# Side-chain swaps in a nanobody against a Myxococcales Mov34/MPN/PAD-1 protein

The surface covered by the binder was a largely helical patch on a Mov34/MPN/PAD-1 family protein from Myxococcales. One helix presented small nonpolar residues beside acidic ones, flanked by a tryptophan-bearing segment and a loop. All structures and binding outcomes described here were computed, and none was measured.

Target sequence: MEVAEAAVVVDQDDQPTYWHLPKGRTAASIPDSRDLWMVLWSGRERLAGVAHTHPAGVTQPSSTDLVTFEACEDGLGRRLRWWIVTPTEVMLCTHDETDPRGYRCHPDPTPHAWVEPLRRHSWPPKDPPCATHD

Starting nanobody (VHH) sequence: EVQLVESGGGTVQPGGSLRLSCEVSGTTDYIYSMGWDRQAPGKQRELVATILGRRIKEYADSVKGRFAISRDKDKNTVYLEMNNLKPEDTAVYYCDVTVLNFRTFTLTKSWGQGTQVTVSS

Co-folded model of the target and the binder:
Amino acid sequence: MEVAEAAVVVDQDDQPTYWHLPKGRTAASIPDSRDLWMVLWSGRERLAGVAHTHPAGVTQPSSTDLVTFEACEDGLGRRLRWWIVTPTEVMLCTHDETDPRGYRCHPDPTPHAWVEPLRRHSWPPKDPPCATHD
Amino acid sequence: EVQLVESGGGTVQPGGSLRLSCEVSGTTDYIYSMGWDRQAPGKQRELVATILGRRIKEYADSVKGRFAISRDKDKNTVYLEMNNLKPEDTAVYYCDVTVLNFRTFTLTKSWGQGTQVTVSS
């Protein structure tokens, strides 16, 4: 599969601290991972949030995303920033008790240095005629 | 050990209503989802309704507008309000729960023993 969801953990200085690129990720999903949780937990005091891609361009979190946001925040005991990165847009999702889905998402115009590297992990270049990429 | 106890099944006439309840106990893990499946004789088990987290509700097409799932905000109890029941709703209804263990970050799904719903004149 050429295109797959990718995720990155972002700290309070807006620095990428862990690239989550597990085996089995698809254009529509990233497998849950104990490794990701351990990174979030061990770094929780400086954690700002997590960004993940939606290769198909959907700017809103899925039902699975929303439950994951809620579960992680409950487990960590704190609110995080959740970025959704499409080919053309970056959305910032934060908890909002007044929203029917529990999270409110808005375009994030901030020029985060990790956005383009994250996109490259999700949309790898097409293979040249003489080479392959897995 | 996760335990699920369904109640509220029974026999009703077509057009009638029932309310199923399921109490989930034996876990301190995060309740990722709660829901209901059903299986009629000679048929495959099918998903009826689920509530993801605290508020995201999803329904099978065959029950939309007639059934309503809800969760007690303070308890690990899930309900299914079934209205305008039809003979094709006759089945054993199973409560299900998916829990997330934060130490291992694994999801585990469990089902109850089931409760019979019969819709007949």

Residues were numbered sequentially along each chain, not by an antibody scheme. Initially, binder Tyr30 and Tyr32 in CDR1 lay against the helix. In CDR2, binder Arg54 formed a salt bridge with target Asp74, while binder Arg55 and Ile56 reached the loop. In CDR3, binder Phe102 and Phe105 met target Trp37. Each mutant was made from and compared with the reference, the best design at that point.

## L100D

The L100D swap greatly lowered predicted affinity relative to the starting design. Binder Leu100 in CDR3 had only grazed target Ala71, yet the mutant could not be placed reliably on the target. A carboxylate is costly to shield from water and may have been poorly tolerated beside this nonpolar patch. Leucine was retained.

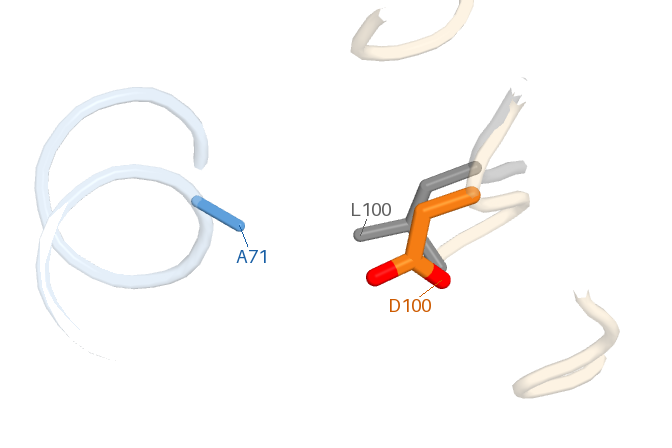
L100D beside target Ala71, with the old side chain in gray, the new one in orange and the target in blue. Only one of the repeated predictions is pictured each time, with dashes for its possible hydrogen bonds; the description keeps to bonds found in a majority of the models.

## F102Y

In this binder, F102Y strongly boosted predicted binding. Like phenylalanine, the CDR3 tyrosine rested against target Trp37, Ala71 and Gly75, but it also hydrogen-bonded to the backbone of Ala71 and Gly75. Its own backbone bond to target Trp37 was no longer seen, and binder Tyr30 gained contact with target Glu70. The hydroxyl probably helped by satisfying exposed backbone groups while the ring stayed packed. This mutant became the reference.

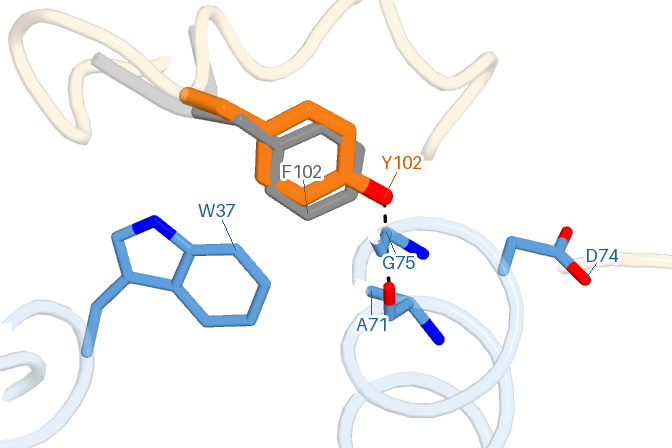
F102Y with target Trp37, Ala71, Asp74 and Gly75.

## L52I

Following L52I, the nanobody was predicted to bind less tightly. Binder Leu52 in CDR2 had brushed target Ser63 and Val67, whereas isoleucine brushed only Val67. Nearby, binder Arg55 lost its hydrogen bonds to the backbone of target Glu97 and Asp99, and binder Ile56 lost contact with target Leu66. Branching closer to the main chain may have shifted CDR2. The swap was dropped.

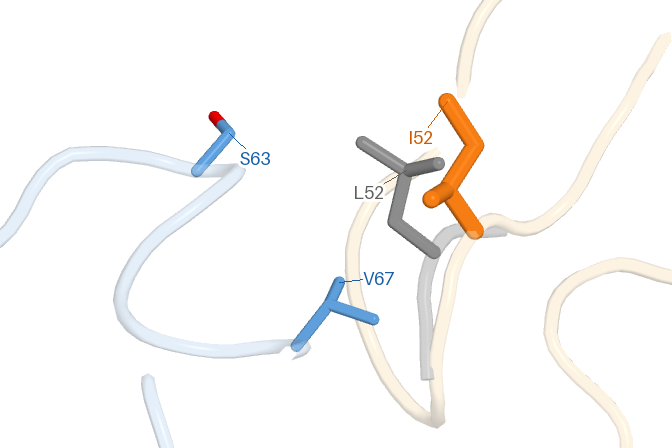
L52I with target Ser63 and Val67.

## Y30N/Y32W/L52W/Y102F

Carrying Y30N/Y32W/L52W/Y102F, the modelled complex appeared far less stable than the reference, which was kept. No dependable binding geometry emerged. Y102F removed the hydroxyl that had helped earlier, and Y30N removed a ring lying across target Glu70, Ala71 and Asp74. Both tryptophans added bulk near target Val67. The effects of the individual swaps could not be separated.

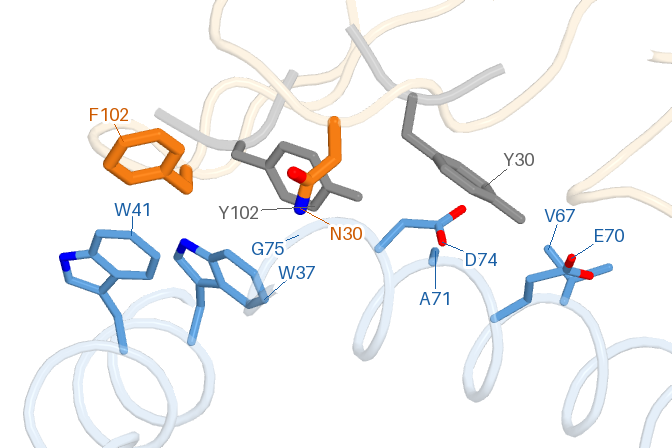
Y102F and Y30N amid target residues including Trp37, Glu70, Ala71, Asp74 and Gly75.

## Y32D/R54N/I56L/E58Q

With Y32D/R54N/I56L/E58Q, computed affinity fell far below that of the reference, and the mutant was discarded. Its placement was uncertain, leaving only the old contacts as a guide. Binder Tyr32 had covered target Val67, and binder Arg54 had paired with target Asp74. Binder Ile56 had met target Leu66 and Arg101, while binder Glu58 had skimmed target Ser63. Putting a charge beside valine and removing the salt bridge were both plausible costs.

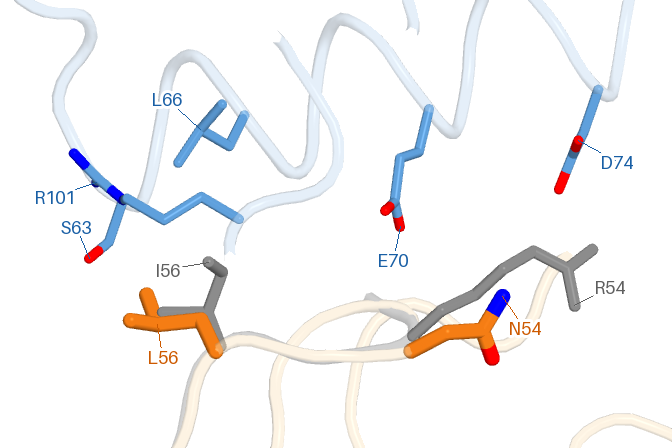
I56L and R54N overlaid on the reference pose, with target Ser63, Leu66, Glu70, Asp74 and Arg101.

## R54H/L100H/F105L

The combination R54H/L100H/F105L sharply reduced predicted binding and was not carried forward. The mutant had no well-defined position on the target. Histidine, shorter than arginine and mostly neutral, was unlikely to replace binder Arg54 opposite target Asp74. The other swaps put a polar ring near target Ala71 and removed an aromatic ring from target Asp32, Ser33, Arg34 and Trp37. Any of these could have contributed.

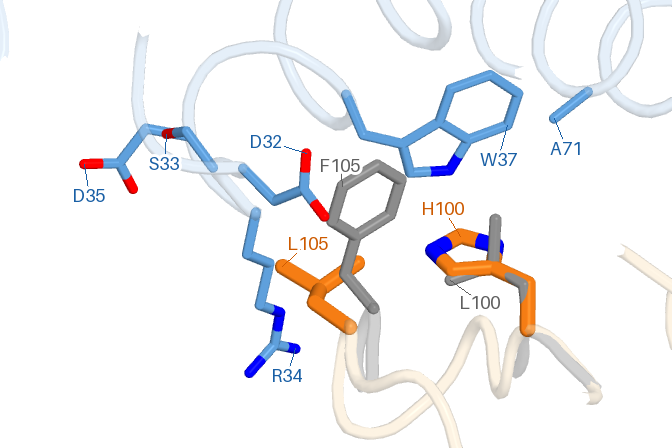
F105L and L100H overlaid on the reference pose, with target residues including Ser33, Arg34, Trp37 and Ala71.

## Y32W

After Y32W, the nanobody was expected to bind more tightly. Binder Tyr32 had contacted target Val67, and the larger indole kept that contact while extending to target Thr68. Broader coverage of this uncharged part of the helix was the likely benefit. The same swap had appeared in an unfavorable combination, which showed how accompanying changes can mask a useful one. Trp32 joined the reference.

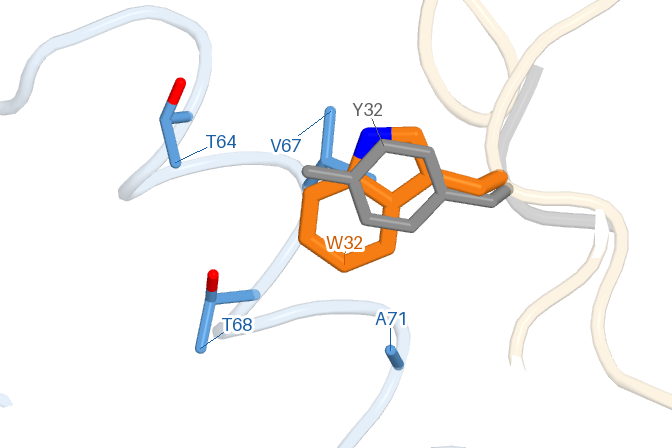
Y32W with target Thr64, Val67, Thr68 and Ala71.

## G53I/R54K/T104Q

With G53I/R54K/T104Q, the computed complex appeared much less stable, so the reference stood. The mutant could not be positioned with confidence. Binder Gly53 had sat just against target Val67 and Glu70, where isoleucine may not have fitted. Lysine kept the charge of binder Arg54 but lacked its forked guanidinium group for pairing with target Asp74. Binder Thr104 had made only marginal contact with target Arg34. No single cause was established.

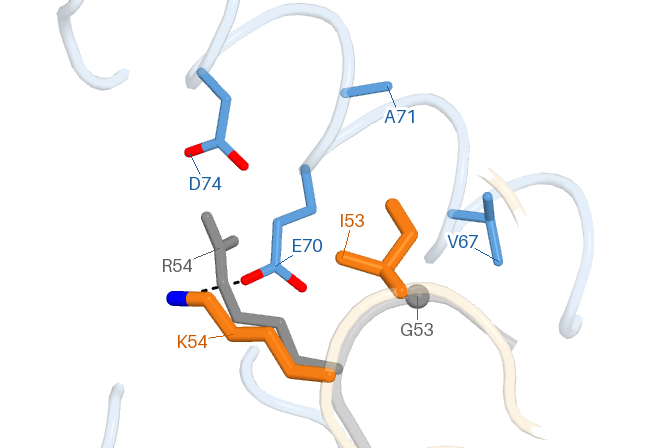
G53I and R54K with target Val67, Glu70, Ala71 and Asp74.

## Y30S/W32I/L100F

For Y30S/W32I/L100F, predicted affinity was greatly lowered relative to the reference, and the swaps were dropped. No reliable interface was obtained. Binder Tyr30 and Trp32 had together covered target Val67, Thr68, Glu70, Ala71 and Asp74, and smaller side chains presumably left much of that surface bare. The effect of binder Phe100, near target Ala71, remained unresolved.

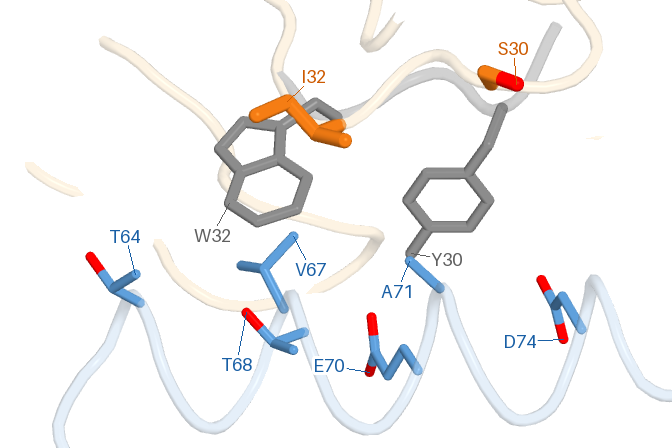
Y30S and W32I overlaid on the reference pose, with target residues including Val67, Thr68, Glu70, Ala71 and Asp74.

## F105Y

In this nanobody, F105Y reduced modelled binding. The CDR3 tyrosine touched target Ser33, Arg34 and Trp37, just as phenylalanine had. However, the backbone hydrogen bond from binder Tyr102 to target Trp37, present again in the reference, was lost. The new hydroxyl gained no hydrogen bond to the target and may have nudged CDR3 aside. Phenylalanine was retained.

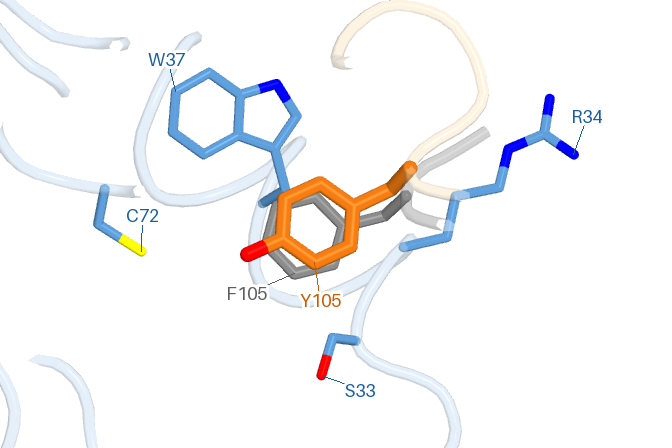
F105Y with target Ser33, Arg34, Trp37 and Cys72.

## F105L

Following F105L, the binder was predicted to hold the target far less tightly. Leucine still reached target Arg34 and Trp37 but not Ser33, and binder Tyr102 again lost its backbone bond to target Trp37. This site seemed to need a broad, flat ring that a smaller branched side chain could not imitate. The reference was unchanged.

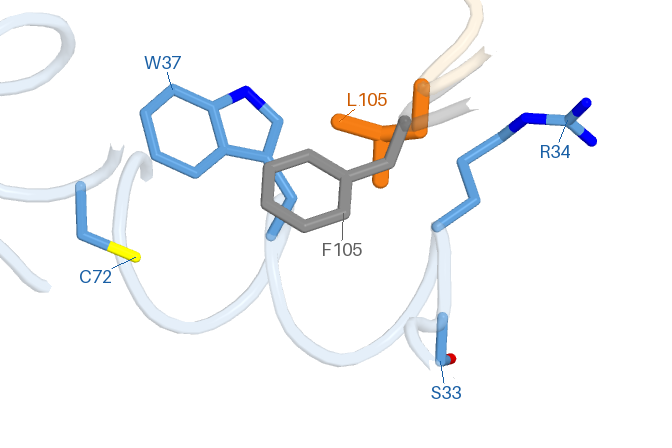
F105L with target Ser33, Arg34, Trp37 and Cys72.

## N101S/R103E/F105W/K109R

Carrying N101S/R103E/F105W/K109R, the modelled complex appeared more stable, and this CDR3 mutant became the reference. Binder Trp105 kept the contacts with target Ser33, Arg34 and Trp37 and added Cys72, while binder Tyr30 gained contact with target Val67. Binder Glu103 preserved a hydrogen bond from its backbone to target Arg34, and its negative charge may have suited that neighbor. Binder positions 101 and 109 made no persistent contact before or after. The larger ring was a plausible contributor, but it was not tested alone.

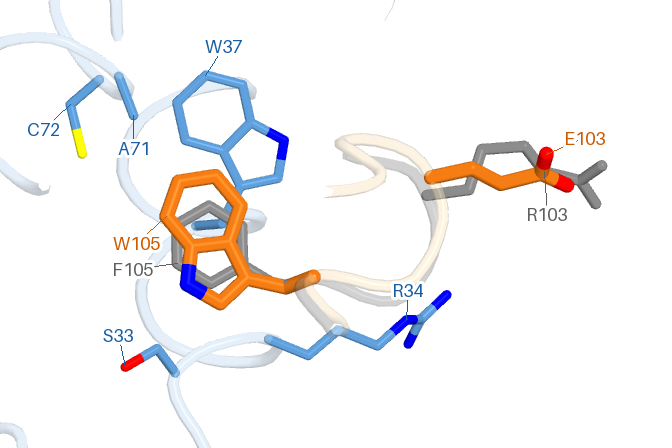
F105W and R103E with target Ser33, Arg34, Trp37, Ala71 and Cys72.

## Y30L/R54Y/E58G

Relative to the reference, Y30L/R54Y/E58G greatly lowered computed affinity and was rejected. The mutant's orientation on the target was unresolved. It lacked both the ring of binder Tyr30, which had spanned the helix from target Val67 to Asp74, and the charge that binder Arg54 had offered that aspartate. Glycine at binder position 58, near target Ser63, may also have loosened the backbone.

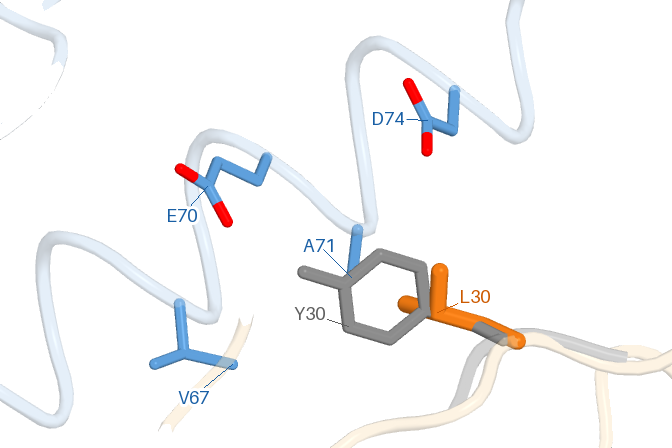
Y30L overlaid on the reference pose, with target Val67, Glu70, Ala71 and Asp74.

## T28I/Y30F/L107K

Together, T28I/Y30F/L107K boosted predicted binding and entered the reference. Binder Phe30 gave up tyrosine's hydrogen bond to target Glu70 but still lay against target Val67, Glu70, Ala71 and Asp74, suggesting that the hydroxyl was dispensable. Binder positions 28 and 107 had no lasting target contact in either form. Binder Arg54 came close to target Arg79, a normally unfavorable pairing of like charges. The contacts did not explain the gain.

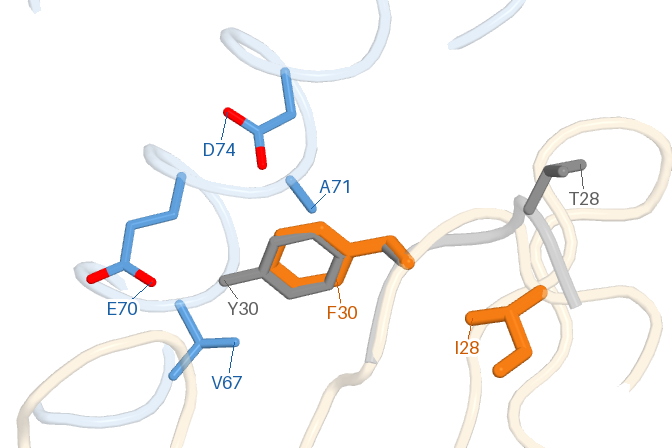
Y30F and T28I with target Val67, Glu70, Ala71 and Asp74.

## F30Y/W32Y/K57I/W105Y

After F30Y/W32Y/K57I/W105Y, the nanobody was expected to bind less tightly than the reference, which was kept. Binder Tyr32 no longer reached target Thr68, and binder Tyr105 traded target Cys72 for Asp32. Binder position 57 remained without steady contact. Binder Tyr30 regained its hydrogen bond to target Glu70, and binder Arg54 formed a salt bridge with that glutamate and moved clear of target Arg79. Losing the indoles may have outweighed these polar gains, consistent with the earlier single swaps at binder positions 32 and 105.

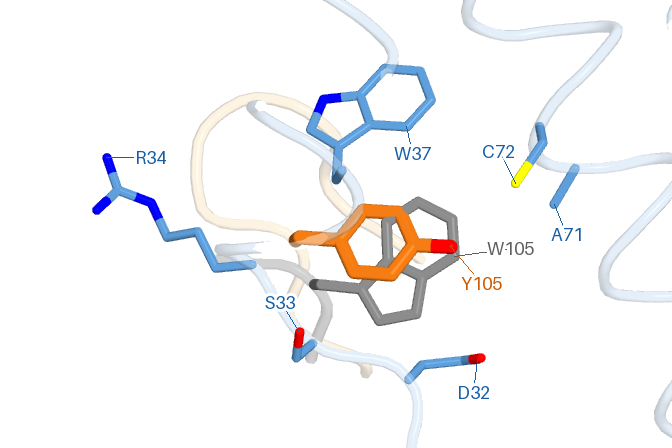
W105Y with target Asp32, Ser33, Arg34, Trp37, Ala71 and Cys72.

## The resulting design

The best design overall carried T28I/Y30F/Y32W/N101S/F102Y/R103E/F105W/L107K/K109R. It was predicted to bind far better than the starting nanobody, and its interface was modelled with confidence.

Final sequence: EVQLVESGGGTVQPGGSLRLSCEVSGTIDFIWSMGWDRQAPGKQRELVATILGRRIKEYADSVKGRFAISRDKDKNTVYLEMNNLKPEDTAVYYCDVTVLSYETWTKTRSWGQGTQVTVSS

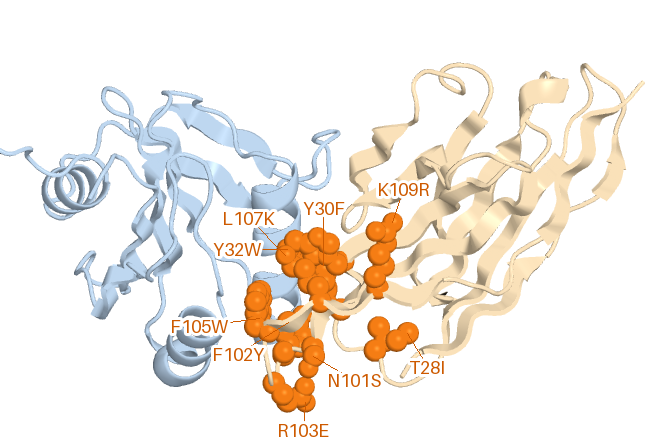
The whole final complex, with the target in pale blue, the binder in pale orange and side chains that differ from the start as orange spheres.

## What the predictions favored

The predictions favored aromatic side chains at binder positions 30, 32, 102 and 105. Single swaps supported tyrosine at 102, hydrogen-bonded to the backbone of target Ala71 and Gly75, and tryptophan at 32, covering target Val67 and Thr68. Binder position 105, against target Trp37, did best with phenylalanine or, among other swaps, tryptophan. Binder position 30 accepted phenylalanine or tyrosine along the helix.

In CDR2, the favored designs kept binder Leu52 and Gly53, with binder Arg54 paired to target Asp74, binder Arg55 on the target loop and binder Ile56 against target Leu66. Every mutant that replaced Arg54 or removed the ring at position 30 fared far worse, although each also carried other swaps.

The clearest changes to avoid in the binder were aspartate at 100, leucine or tyrosine at 105, and isoleucine at 52. Positions that scarcely touched the target could still be sensitive, and an added hydroxyl improved predicted binding only where it engaged the target backbone.